The surface this nanobody covered was a patch of neighbouring strands and loops, part greasy and part polar, on the archaeal/bacterial peptidase C-terminal domain of a Methanosarcina protein. Every structure and every effect on binding that follows was computed, and none was measured.

The target sequence: MTVYDSVSQGETNLHGKYVGSGLTLLAVDLNWGDSTDSLRLKIYTPSGSVLGSYYDNADGAIDGRILLNIQNSNGIEPGTWKYEVYGYRVTGTEDYTI

The starting nanobody, numbered sequentially along its chain: QVQLVESGGGLVQAGGSLRLSCAASESISSFGSMGWFRQAPGPEREFVATIARPYIITYYRNSVKGRFTISRDNAKNTVYLQMNNMKPEDTAVYYCAAARKPHLGGLGFFDYWGQGTQVTVSS

This is the structural model for those sequences.
């Protein structure tokens, strides 16, 4: 389910995603479409561990989108995963989907 | 001393496919992430794709998603970039890179680099 939200400079929004047992691929698609603003995505596992922090790096992927795939043939940890969206460099308010 | 050696570059027609390989001098399981960057004529090397631990975490430059696939084979100590439906704008020198920590994207996060392999897509 796509979630619409917005973030300003230095703001943090949290989003939950429930993952059922047996899922082997979890796609995370943060899209703000604006290469002049930068958002950071941090992903937490259901057990509370930080999976990682991800940036739309200006040197590499400056198209206003972070799309990553998390794969495990033995299954992705079931439960509620959390996505933290942080306004790393934002002028005004930046709209996004996740 | 870590060495990364790219291979598989060459000339391909638009719409065609190539597979790049990056062989590492040590076990690739020791790296948190490995990836591919490319440099066309111009000032900057650009991110293409990253594969990272834990799990299999892949991240792609938006312009290549659905066309390019990064993978790794720990037994062969090799990371691959499968490039399908290639376009003239994919023409560049492609570099393999690795980091001890599991970073995704960003030139400054990668500590080890190969010498590059030329990929040319004719129109």
């Amino acid at each position: 389910m796509t979630v619409y939200d917005s973030v300003s400079q230095g703001e943090t929004n949290l989003h939950g995603k429930y993952v059922g047992s047996g899922l082997t691929l979890l796609a995370v698609d943060l899209n703000w479409g604006d290469s002049t603003d930068s958002l950071r995505l941090k992903i937490y596992t259901p057990s509370g561990s930080v999976l990682g922090s991800y940036y739309d790096n200006a040197d590499g992927a400056i198209d206003g989108r972070i799309l990553l795939n998390i794969q495990n043939s033995n299954g992705i940890e079931p439960g509620t995963w959390k996505y933290e969206v942080y306004g790393y460099r934002v002028t005004g308010t930046e709209d996004y989907t996740i | 001393q870590v060495q990364l050696v790219e291979s598989g570059g060459g000339l391909v027609q638009a719409g065609g496919s190539l597979r790049l390989s990056c062989a590492a001098s040590e076990s690739i399981s020791s790296f948190g992430s490995m990836g591919w960057f490319r440099q066309a004529p111009g000032p900057e090397r650009e991110f293409v794709a990253t594969i990272a631990r834990p799990y299999i975490i892949t991240y792609y430059r938006n312009s290549v998603k659905g066309r390019f696939t990064i993978s790794r084979d720990n037994a062969k100590n090799t990371v691959y970039l499968q490039m399908n439906n290639m376009k003239p704008e994919d023409t560049a020198v492609y570099y393999c890179a690795a980091a001890r920590k599991p970073h995704l994207g960003g030139l400054g996060f990668f500590d080890y680099w190969g010498q590059g392999t030329q990929v040319t897509v004719s129109s």

At the outset, the binder's CDR2 lay along a target strand, with I56 and T58 making backbone hydrogen bonds to the target's Q71 and N69. Binder Y55 nestled among the target's L51, I70, N72, I76 and W81, with P54 and I57 also against L51. From CDR3, L104 and L107 reached the target's Y54 and D59. This design was the first template, the running best on which each variant was built. Edits always name binder residues.

T58L+L104Q+L107R was predicted to be harmful. Before the edits, T58 had paired with the target's N69 and the two CDR3 leucines had rested on its Y54 and D59. Afterwards the model could not place the binder reliably, so no single edit could be blamed.

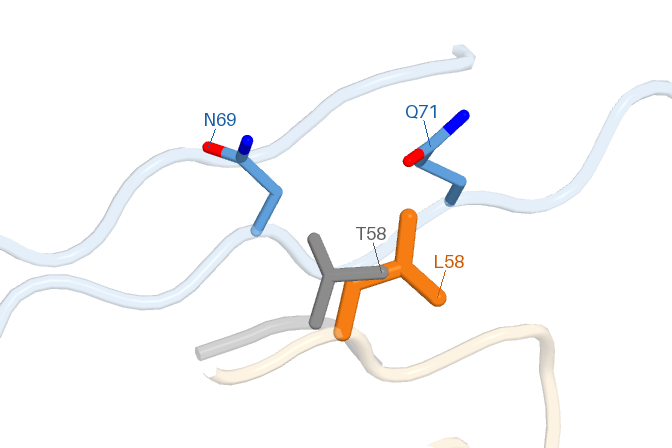
T58L beside the target's N69 and Q71, with the old side chain in gray, the new one in orange and target residues in blue. These views use one predicted model apiece and draw its polar contacts as dashes; the text counts only contacts that most of the models share.

With Y55F+I57R+G106R, predicted affinity fell sharply, and the pose was again uncertain. I57 had lain against the target's L51 and I70, plausibly an awkward place for a charge. But Y55 also lost its hydroxyl, and G106, which had grazed the target's N57, gained a long side chain.

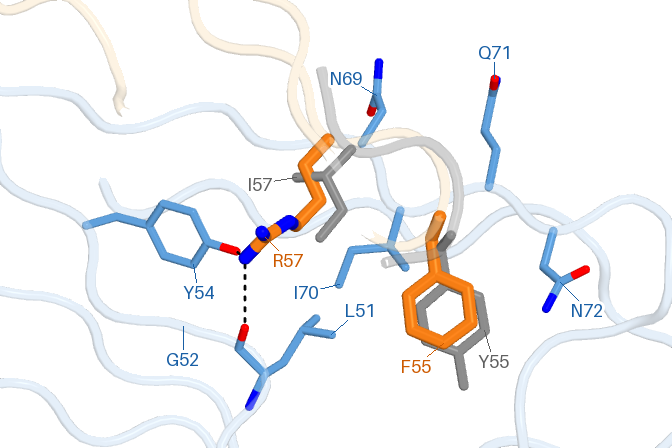
Y55F and I57R near the target's L51, I70 and N72.

T58L+Y59R was predicted to be harmless, though no real gain, and the template stayed. L58 kept the bond to the target's N69, as a backbone contact can when the side chain changes. R59 preserved the tyrosine's hydrogen bond to the backbone of target Y55 but gave up its packing on I66 and L68. The binder's N62 also stopped packing on target D63.

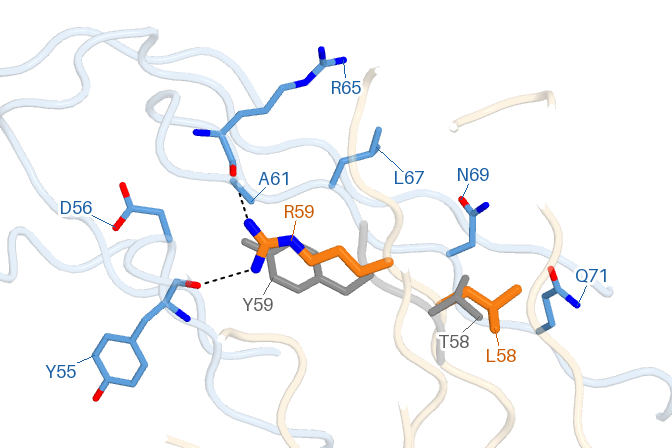
Y59R and T58L with the target's Y55, R65, L67 and N69.

P54L+T58K+L107M lowered predicted affinity. The original residues had met the target's L51, N69 and D59 respectively, and the variant had no dependable pose. Losing proline's rigidity may have loosened CDR2, though that edit was not isolated.

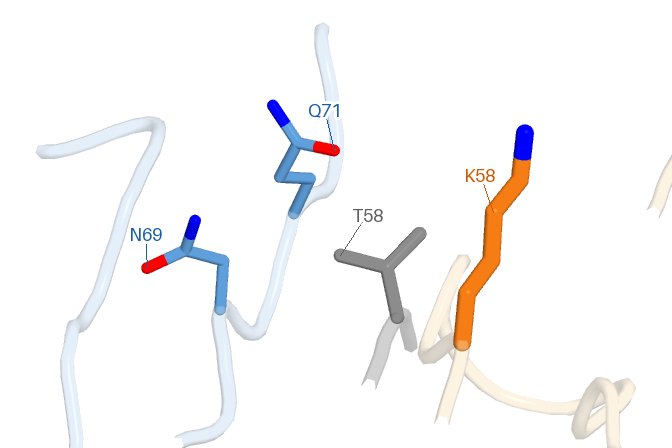
T58K next to the target's N69 and Q71.

Predicted affinity rose with Y59R+P102N+L107R, which became the template. R59 hydrogen-bonded to the backbone of the target's Y55 and R65 and packed on I66, a dual role that suits arginine's polar tip and long stem. Where P102 had made no lasting contact, N102 bonded to the backbone of target L51. R107 only brushed the target's N57 and D59, and binder N62 lost its packing on D63. The new hydrogen bonds may explain the gain, but credit belonged to the trio.

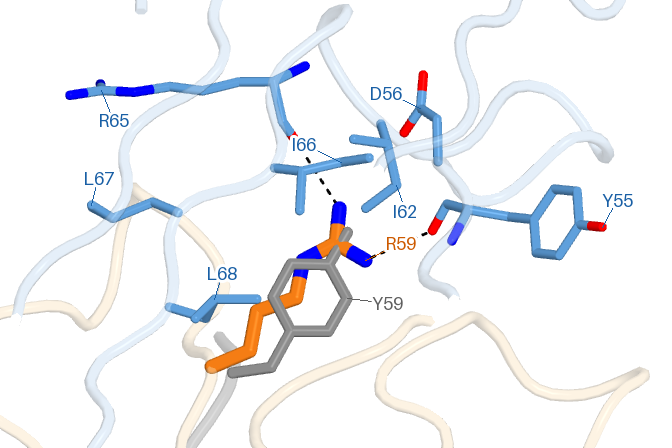
Y59R among the target's Y55, R65, I66 and L68.

H103E+L104Q was predicted to be helpful, and both edits were carried forward. Position 103 traded a glancing contact with the target's Y54 for one with S53. Q104 still packed on Y54 but lacked the leucine's contact with L68. These contacts did not account for the improvement.

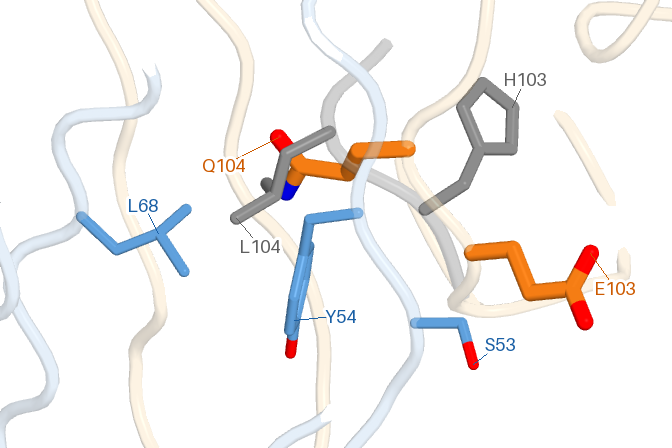
L104Q and H103E by the target's S53, Y54 and L68.

R59Y+G106D brought a steep fall in predicted affinity and left the placement unresolved. In the template, R59 bonded to the backbone of target Y55 and packed on I66 and L68, much as the original tyrosine had. That cast some suspicion on D106, which put an acid where glycine had skirted the target's N57 and acidic D59.

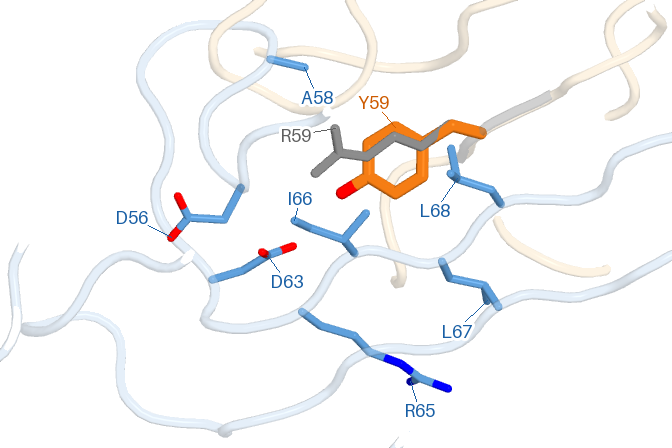
R59Y near the target's R65, I66 and L68, with the variant laid onto the earlier design's pose.

For Y55H+G105E, predicted affinity fell. The tyrosine had touched the target's L51, I70, N72, I76 and W81, whereas histidine kept only N72, to which it hydrogen-bonded. E105 formed a salt bridge with target K42, where glycine had made only fleeting contacts nearby. The new polar bonds apparently did not repay the lost hydrophobic packing.

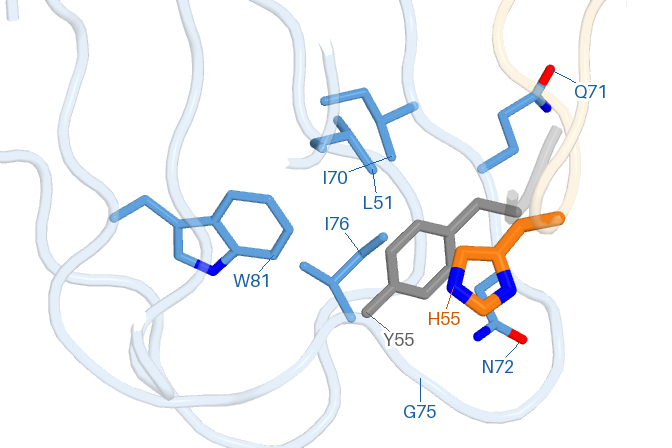
Y55H amid the target's L51, I70, N72, I76 and W81.

T58H+R107W was predicted to be very harmful. Rings replaced the threonine paired with the target's N69 and the arginine that by now lay against D59. Added bulk or the loss of a positive charge beside an acid could have been responsible, but there was no trustworthy pose to tell them apart.

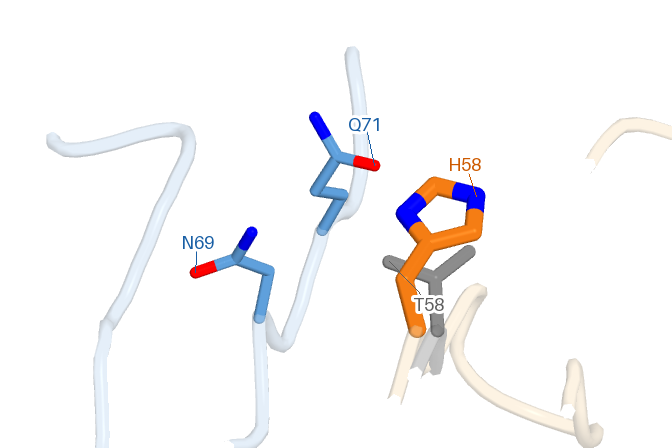
T58H alongside the target's N69 and Q71.

Y55F+I57D+G106A sent predicted affinity far down, with no settled binding mode. Aspartate would be a poor substitute for isoleucine against the target's L51 and I70, since burying a charge is costly. Still, the accompanying edits altered the ring in the neighbouring pocket and the glycine near target N57.

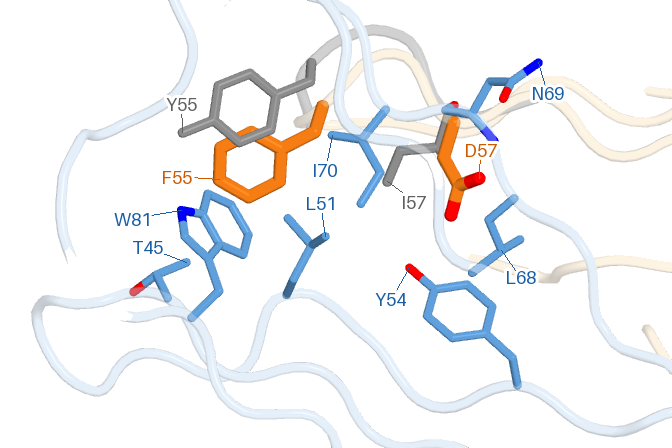
Y55F and I57D near the target's L51, I70 and W81, with the variant laid onto the earlier design's pose.

Y55F+I56L+R107I was also predicted to be strongly harmful. F55 held on to the target's L51 and N72 but lost I70, I76 and W81, suggesting that the hydroxyl helped seat the ring. L56 kept the backbone bond to target Q71 and packed against that residue. I107 lost the arginine's contact with D59, so the damage could have come from either loop.

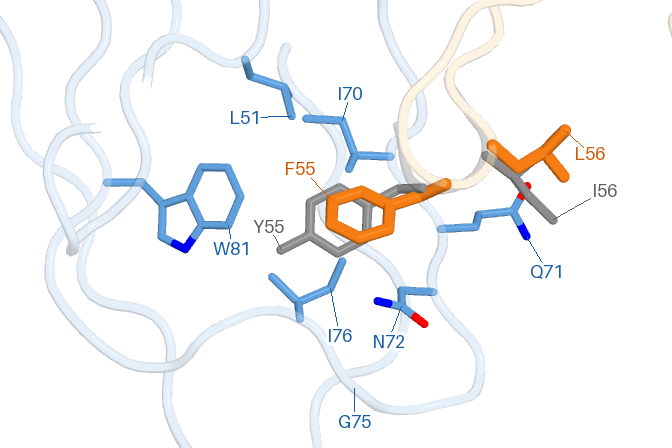
Y55F and I56L with the target's L51, I70, Q71, N72 and W81.

Predicted affinity dropped heavily with P54V+I57L+G106N, and the binder could not be positioned with confidence. Both CDR2 residues had packed on the target's L51, and both replacements were still hydrophobic. Perhaps exact shape mattered there, or perhaps position 106, near target N57 and D59, could not take a side chain.

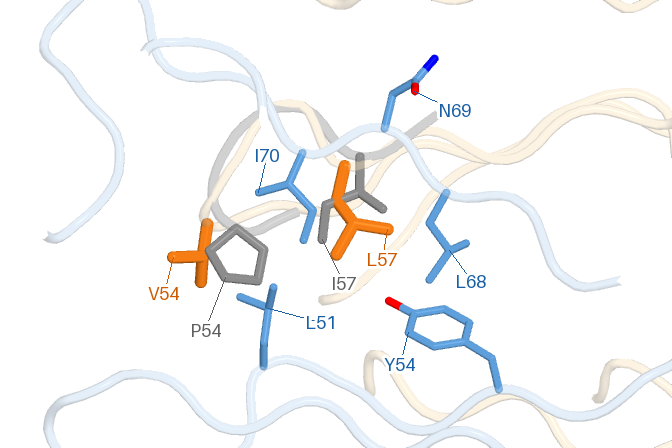
I57L and P54V around the target's L51 and I70.

T58F+G106Y was predicted to do great harm. One aromatic ring arrived at the backbone pairing with the target's N69, and another where glycine had skimmed N57 and D59. Crowding was a reasonable guess, although the pose was too uncertain to show it.

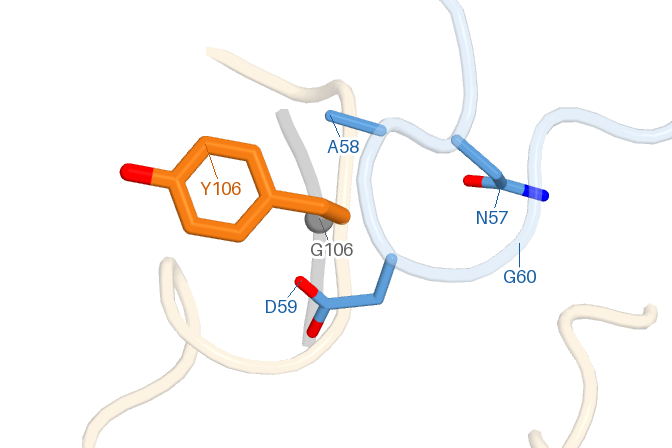
G106Y facing the target's loop from N57 to G60.

K101G+G108E raised predicted affinity and became the new template. Neither position had made steady contact before, and G101 still made none, but E108 hydrogen-bonded to the target's N57, whose amide is a good partner for a carboxylate. Elsewhere in CDR3, N102 gained packing on target G52 and a backbone bond with S53, while F109 settled on target Y55. The pair seemed to have let the whole loop sit more closely.

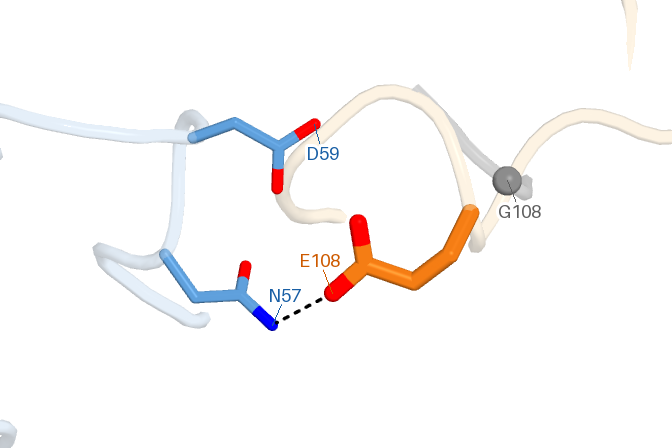
G108E beside the target's N57 and D59.

Under Y55H+N102K+R107D, predicted affinity fell a long way. H55 again held only the target's N72, losing the rest of the pocket and the tyrosine's hydrogen bond to the backbone of E77. K102 kept the backbone pairing with target S53 and swapped packing on G52 for a bond to the backbone of V50. D107 lost touch with target D59, as like charges might.

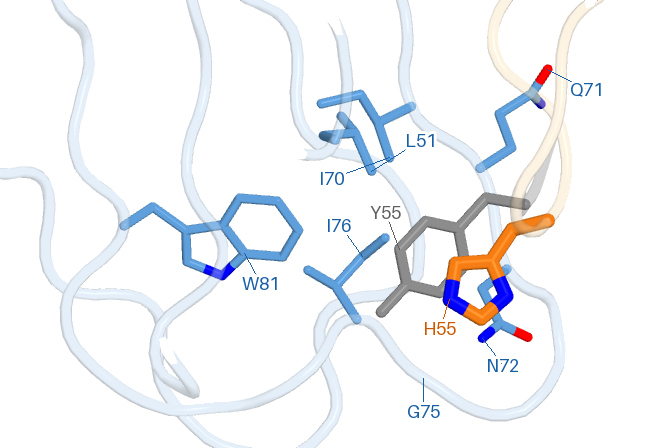
Y55H with the target's L51, N72, I76 and W81.

R59Y+E103F+G106D was predicted to be severely harmful and gave no credible pose. It repeated an earlier unfavourable pair, adding a phenylalanine where E103 had only grazed the target's S53 and Y55. The backbone of G106 now bonded to target N57, an arrangement that may have depended on glycine's flexibility.

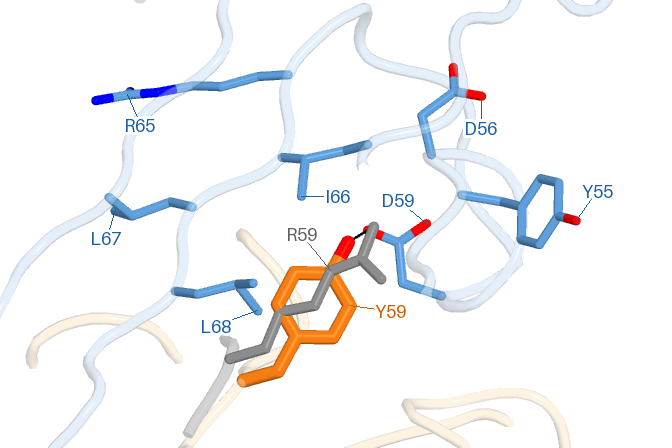
R59Y near the target's Y55, R65, I66 and L68.

R59P+R107S+F109V cut predicted affinity drastically, leaving the pose undetermined. Proline could not supply arginine's hydrogen bond to the backbone of target Y55, and it tends to disrupt strands. Serine and valine offered less reach than the residues that had covered the target's D59 and Y55. Any of the three could have contributed.

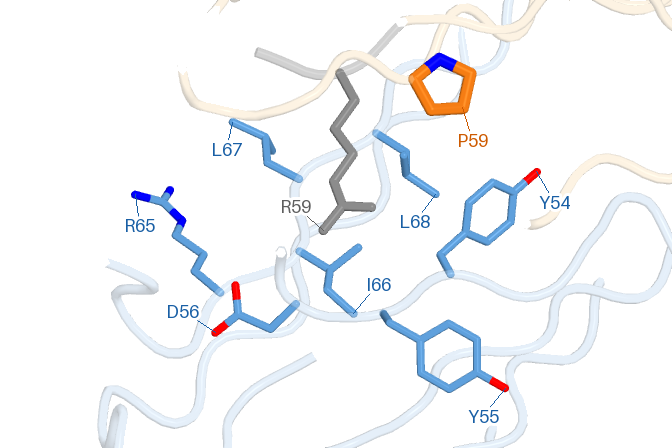
R59P by the target's Y55, I66 and L68.

The best design overall therefore carried Y59R+K101G+P102N+H103E+L104Q+L107R+G108E. It was predicted to bind far better than the start, with moderate confidence in its interface.

Its sequence: QVQLVESGGGLVQAGGSLRLSCAASESISSFGSMGWFRQAPGPEREFVATIARPYIITRYRNSVKGRFTISRDNAKNTVYLQMNNMKPEDTAVYYCAAARGNEQGGREFFDYWGQGTQVTVSS

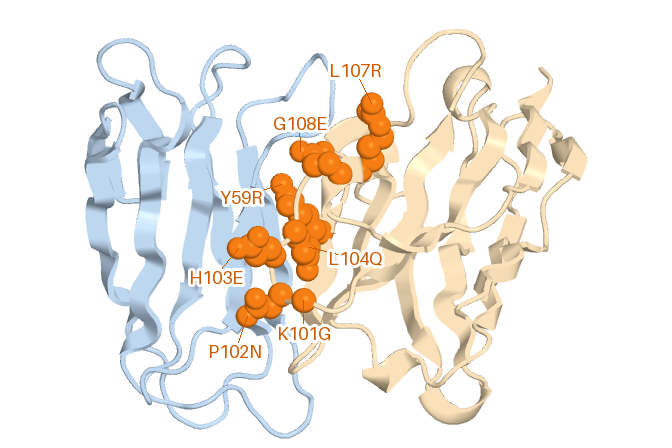
The whole final complex, with the target in pale blue, the binder in pale orange and side chains that differ from the start as orange spheres.

The predictions favored a binder that gripped this target with two loops, although edits always came in groups and each preference is an inference. In CDR2, they favored tyrosine at 55 for the pocket formed by the target's L51, I70, I76 and W81, flanked by the nonpolar P54 and I57. Positions 56 and 58 supplied backbone bonds to target Q71 and N69. Arginine at 59 combined a hydrogen bond with packing on target I66 and L68.

In CDR3, the predictions favored mostly polar residues. N102 and Q104 paired through their backbones with the target's strand at S53 and Y55, G106 and E108 bonded to N57, R107 lay on D59, and the ring of F109 covered target Y55. The changes to avoid, on this evidence, were replacing binder Y55, putting a charge at 57 or a ring at 58, giving up the arginine at 107, and adding a side chain at 106.